User: What surface of bacterial guanylate kinase does this nanobody cover?

Target: MTNKGHLFVISGPSGVGKSTIIARILEQRPELLYSISYTSRPKRGQERDGVDYHFISEAMFKARIDAGKLTEWAEVHGHLYGTSATFIEKSLTEGNDVVLDIDVEGAKKLLSKYPEAISIFVVPPTMKELQERLSGRKTDSPDAVERRFKNARAEMAQVHFYDHVLVNDDLAEVVLKLDLIIDGLVKSPQTDDTVKSSRCKARES

Starting nanobody: QLQLVESGGGLVQAGGSMRLSCAASRNIIDFAVGWHRQAPGKQRELVAKIVGSIIKYADSVKGRFTISRDNTKNTVYLQMNSLKVEDTAVYYCAAYDLKRNVFYWGQGTQVTVSS

Advisor: It covers a target helix bearing E173, L176, K177, D179, L180 and D183, the loop residue L185, and a neighbouring patch from R24 to P30. Numbering is sequential along each chain, including the nanobody. All structures and binding effects here are computed rather than measured, and may be mistaken.

User: With the starting nanobody as the reference, what about V to I at position 51 and K to I at 56?

Advisor: The predicted effect is strongly negative. In the binder's CDR2, V51 touches target L185 and K56 forms a salt bridge with target D179. The mutant cannot be placed reliably. Losing that charge pair may matter, but neither mutation is isolated.

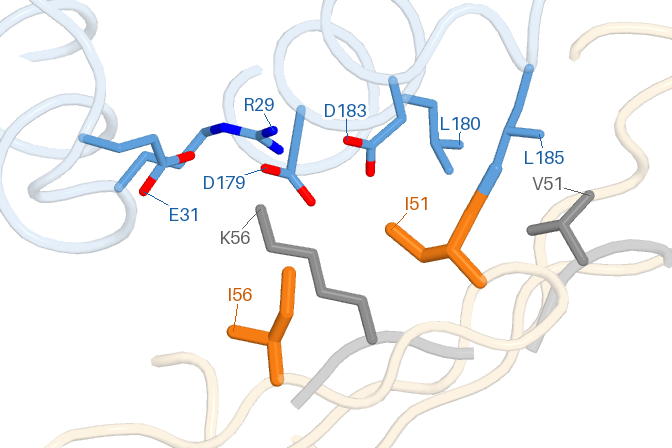
V to I at 51 and K to I at 56, with old side chains gray, new ones orange, and target residues, including D179 and L185, blue. Throughout, dashed lines are the polar contacts of just the one model drawn; the description keeps to bonds found in a majority of the models.

User: What about A to S at position 32 and F to M at 103?

Advisor: The pair is predicted to be tolerated, leaving the reference unchanged. Binder S32 touches target L180 as alanine does. M103 keeps the ring's contacts with target E173 and L176 but misses K177, while binder L46 gains contact with target Q28.

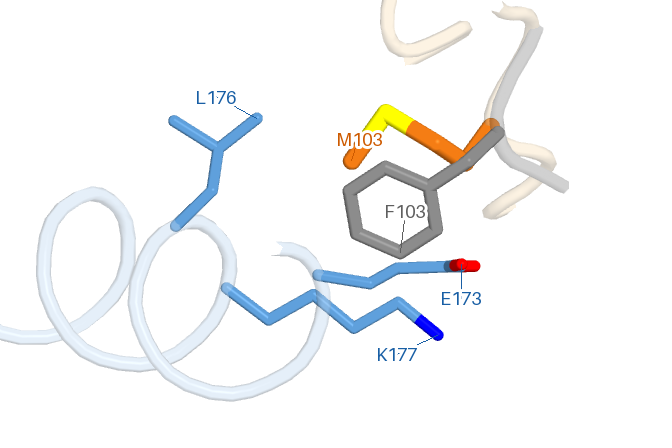
F to M at 103, with target E173, L176 and K177.

User: And V to Y at position 51, K to R at 56 and N to D at 101?

Advisor: This design is predicted to be strongly advantageous and becomes the reference. Binder Y51 still meets target L185. R56 extends lysine's salt bridging from target D179 to E31 and D183 too, and D101 turns a hydrogen bond with target K177 into a salt bridge. Binder L46 also reaches target Q28. Better charge pairing probably helps, though the mutations share the credit.

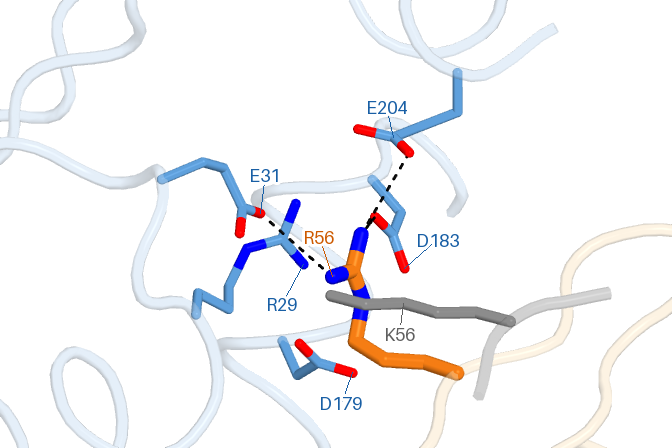
K to R at 56, with target R29, E31, D179 and D183.

User: What about G to K at position 52 and I to V at 54?

Advisor: The predicted effect is positive, and both CDR2 mutations join the reference. K52 has no lasting partner on the target, and the smaller V54 keeps target L185 while losing D183. These contacts do not explain the gain.

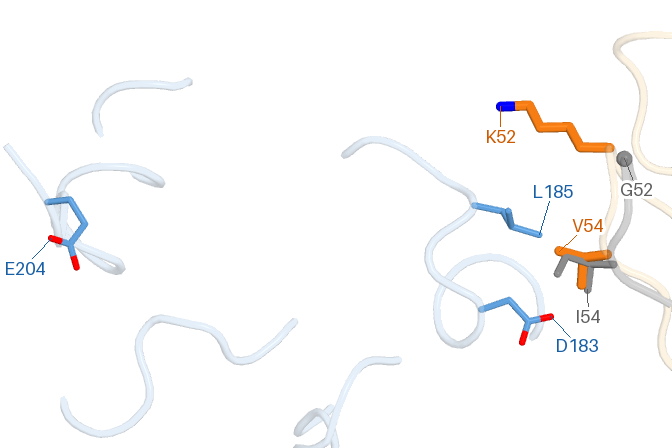
G to K at 52 and I to V at 54, with target D183 and L185.

User: How about Y to F at position 96 and D to N at 101?

Advisor: Together they are predicted to be strongly damaging. In CDR3, F96 lies against target K177 and L180 as tyrosine does, but N101 offers K177 a hydrogen bond in place of a salt bridge. Binder K49 also loses contact with L180.

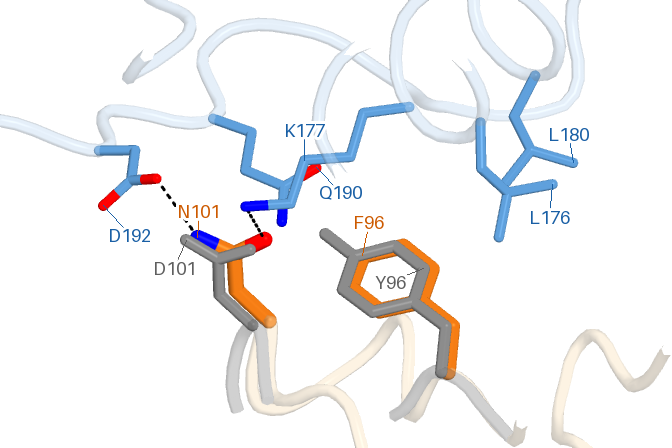
Y to F at 96 and D to N at 101, with target K177 and L180.

User: And D to N at position 101 alone?

Advisor: Its predicted effect is negative. The salt bridge to target K177 again becomes a hydrogen bond, and binder Y96 gains contact with target L176 without making up the difference. Since the two side chains are similar in size, charge probably matters. The previous design's larger loss suggests that removing the Y96 hydroxyl also costs something there.

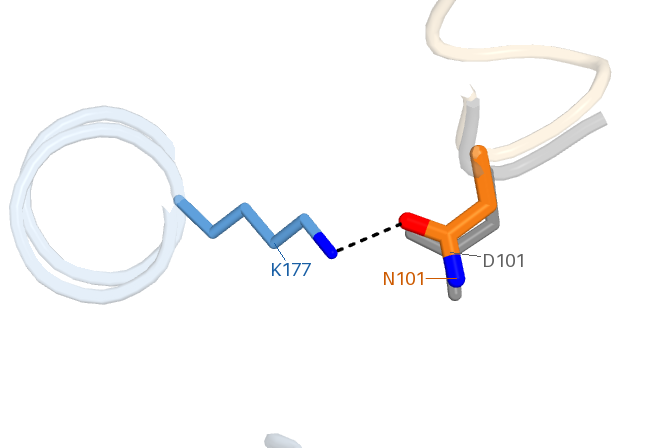
D to N at 101, with target K177.

User: What does Y to M at position 96 do?

Advisor: It is predicted to be severely damaging. Tyrosine spans target K177 and L180, whereas methionine reaches only K177, and binder F103 loses its own K177 contact. A broad ring may both cover the helix and support its neighbour.

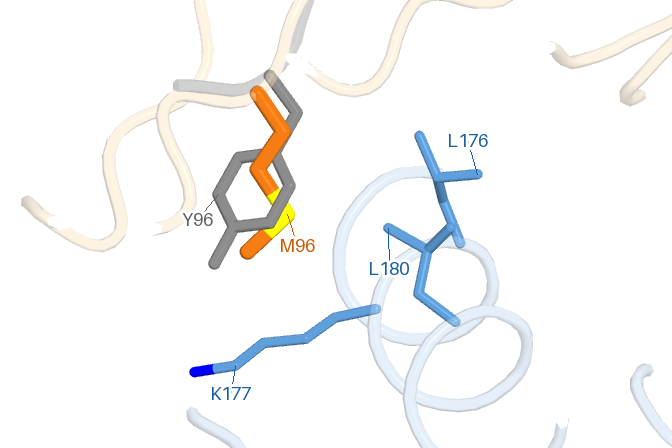
Y to M at 96, with target L176, K177 and L180.

User: What about F to M at position 103 by itself?

Advisor: Here the predicted effect is strongly negative. Methionine keeps target E173 and L176 but lacks the ring's contact with K177. The same loss is tolerated alongside S32 in the starting nanobody, so its cost seems to depend on the surrounding sequence.

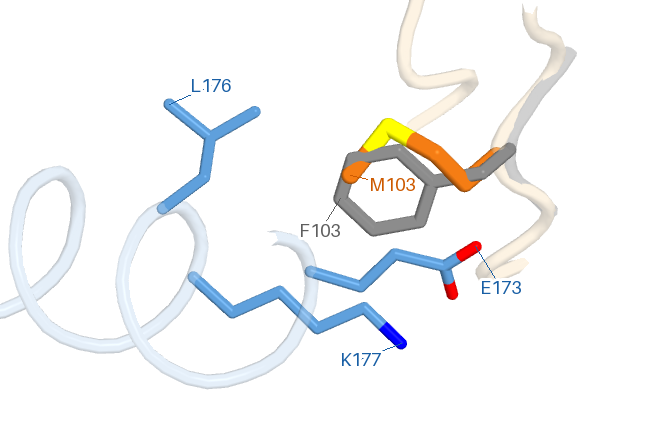
F to M at 103, with target E173, L176 and K177.

User: And Y to F at position 51?

Advisor: This mutation is predicted to be tolerated, and the reference keeps tyrosine. Either ring rests on target L180 and L185, suggesting that these leucines need hydrophobic cover and gain little from the hydroxyl.

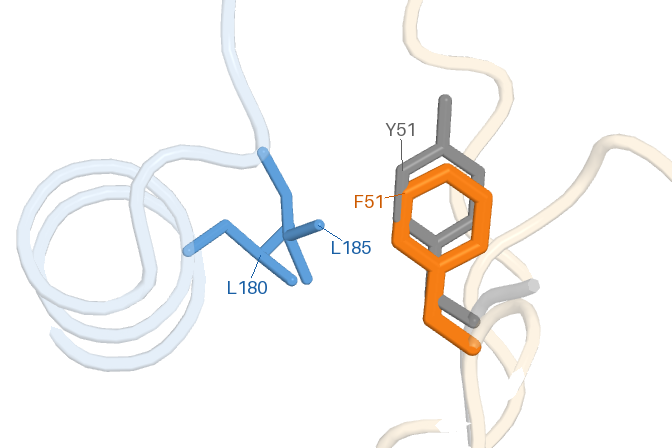
Y to F at 51, with target L180 and L185.

User: How about R to H at position 56 and F to K at 103?

Advisor: A large negative effect is predicted, with no dependable binding arrangement. Histidine is shorter than arginine and mostly neutral, so it probably cannot keep the salt bridges to target E31, D179 and D183. Lysine replaces a ring lying on the helix with a flexible, charged chain. Either could be responsible.

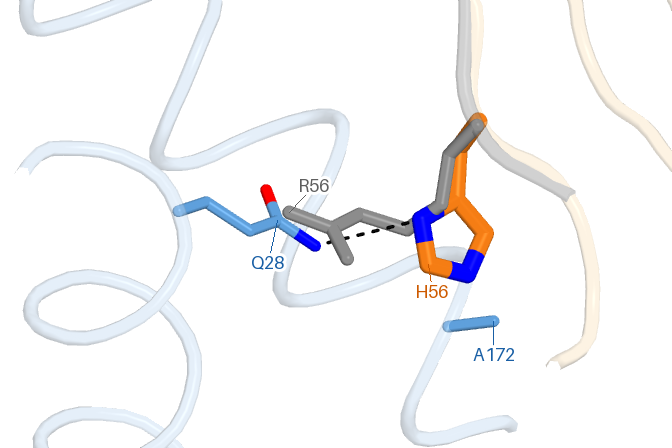
R to H at 56, with the old binder overlaid on the new pose and target Q28 and A172 drawn.

User: What about Y to L at position 51, L to I at 98 and D to F at 101?

Advisor: The combination is predicted to be highly damaging, and its contacts are uncertain. It removes the ring on target L180 and L185 and the charge facing target K177. Binder L98 only grazes target L185 and V186, making it a less obvious suspect, but the effects cannot be separated.

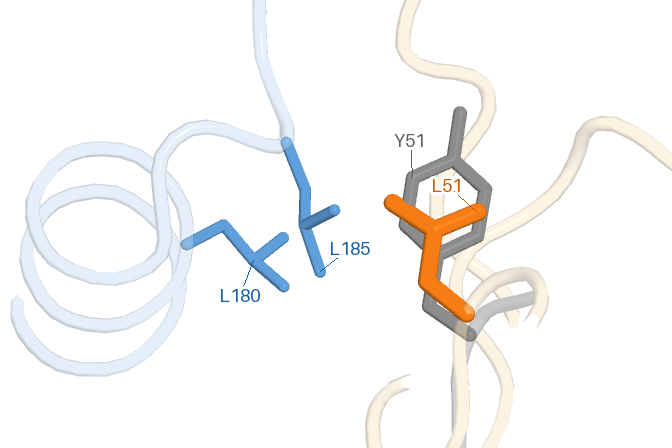
Y to L at 51, with target L180 and L185.

User: And A to V at position 32, K to H at 49 and Y to F at 51?

Advisor: The predicted effect is neutral, so the reference stands. Binder H49 trades lysine's salt bridges with target D179 and D183 for a hydrogen bond to D179, and removes a positive charge near target R29. Those changes may offset each other. V32 keeps target L180, H49 and F51 lose it, and binder Y96 gains target L176.

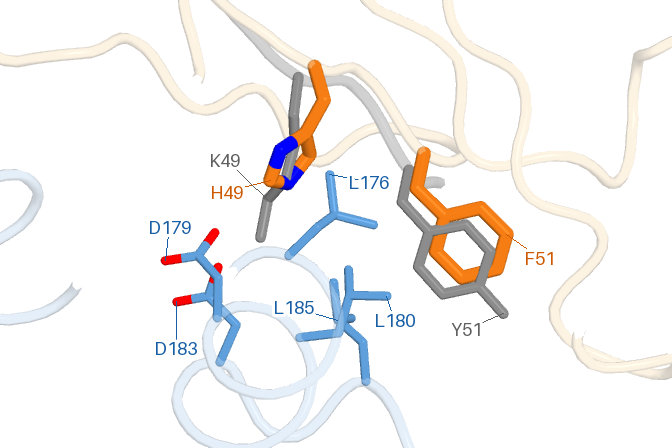
K to H at 49 and Y to F at 51, with target L176, D179 and L185.

User: What does F to R at position 103 do?

Advisor: It is predicted to be strongly damaging, leaving the nanobody's placement uncertain. Phenylalanine lies across target E173, L176 and K177. Arginine could in principle pair with the glutamate, but probably suits the leucine and lysine poorly.

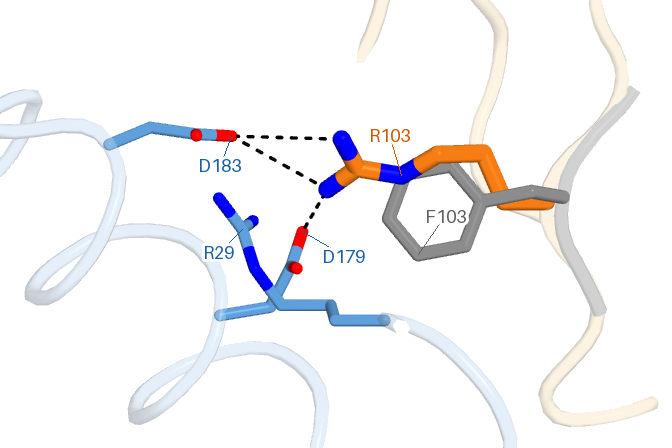
F to R at 103, with the old binder overlaid on the new pose and target R29, D179 and D183 drawn.

User: How about K to Y at position 49, Y to F at 96 and L to I at 98?

Advisor: These are predicted to be tolerated, but are not carried forward. Binder Y49 keeps target L176 and L180 and replaces the salt bridges to D179 and D183 with hydrogen bonds. F96 retains tyrosine's contacts, while I98 reaches L180. The other mutations may compensate for any cost of F96.

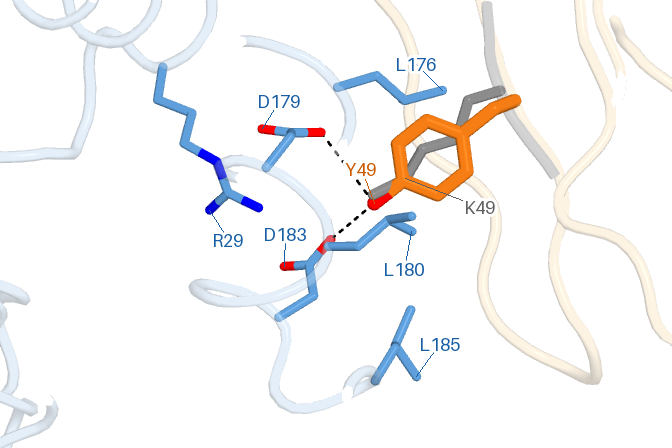
K to Y at 49, with target R29, L176, D179, L180 and D183.

User: And K to Y at position 49 with F to R at 103?

Advisor: The predicted effect is strongly negative. No trustworthy arrangement shows what replaces the lysine's salt bridges or the ring's helix contacts. Binder R103 causes a large loss alone, so it could account for this one.

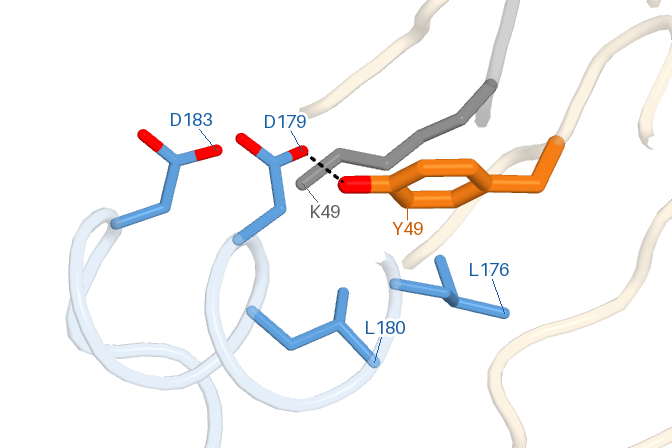
K to Y at 49, with target L176, D179, L180 and D183.

User: What about K to N at position 49?

Advisor: It is predicted to be advantageous and enters the reference. Binder N49 keeps only target L176, giving up L180 and the salt bridges to D179 and D183. Relief from repulsion by target R29 may outweigh those losses, especially as binder R56 already pairs with both aspartates. Histidine and tyrosine also remove that charge without a net gain, though alongside other mutations, so this explanation is tentative.

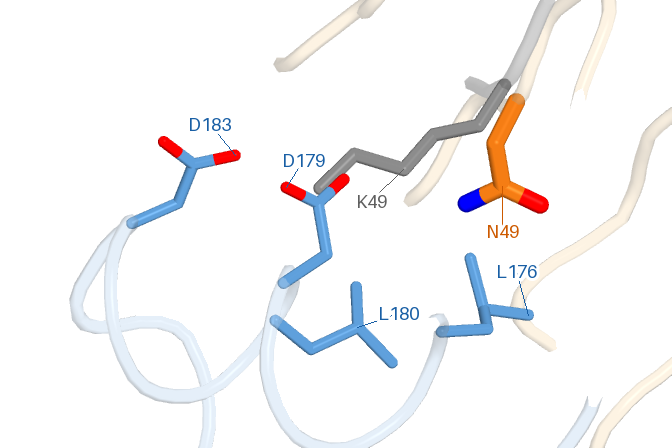
K to N at 49, with target L176, D179, L180 and D183.

User: Which design is best overall?

Advisor: The current reference, whose mutations to N49, Y51, K52, V54, R56 and D101 have a strongly positive predicted effect relative to the start: QLQLVESGGGLVQAGGSMRLSCAASRNIIDFAVGWHRQAPGKQRELVANIYKSVIRYADSVKGRFTISRDNTKNTVYLQMNSLKVEDTAVYYCAAYDLKRDVFYWGQGTQVTVSS

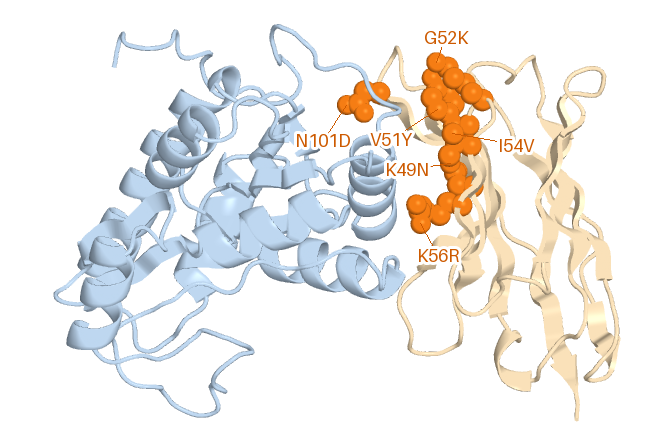
The whole final complex, with the target pale blue, the binder pale orange and side chains that differ from the start as orange spheres.

User: What does this target want from a binder?

Advisor: The predictions favor aromatic cover flanked by complementary charges. Binder F103 and Y96 cover the target helix from E173 to L180, and tyrosine or phenylalanine at 51 covers L180 and L185. An acidic residue at binder 101 suits target K177, while R56, favored as part of a combination, pairs with target D179 and D183. Framework residues Q43, R44, L46, D59 and W105 add contacts whose importance is untested.

At binder 49, the predictions prefer neutral asparagine to lysine, so a salt bridge near a like charge is not automatically worth keeping. They argue against arginine at 103, methionine at 96 or 103 in the improved designs, and removing the negative charge at 101.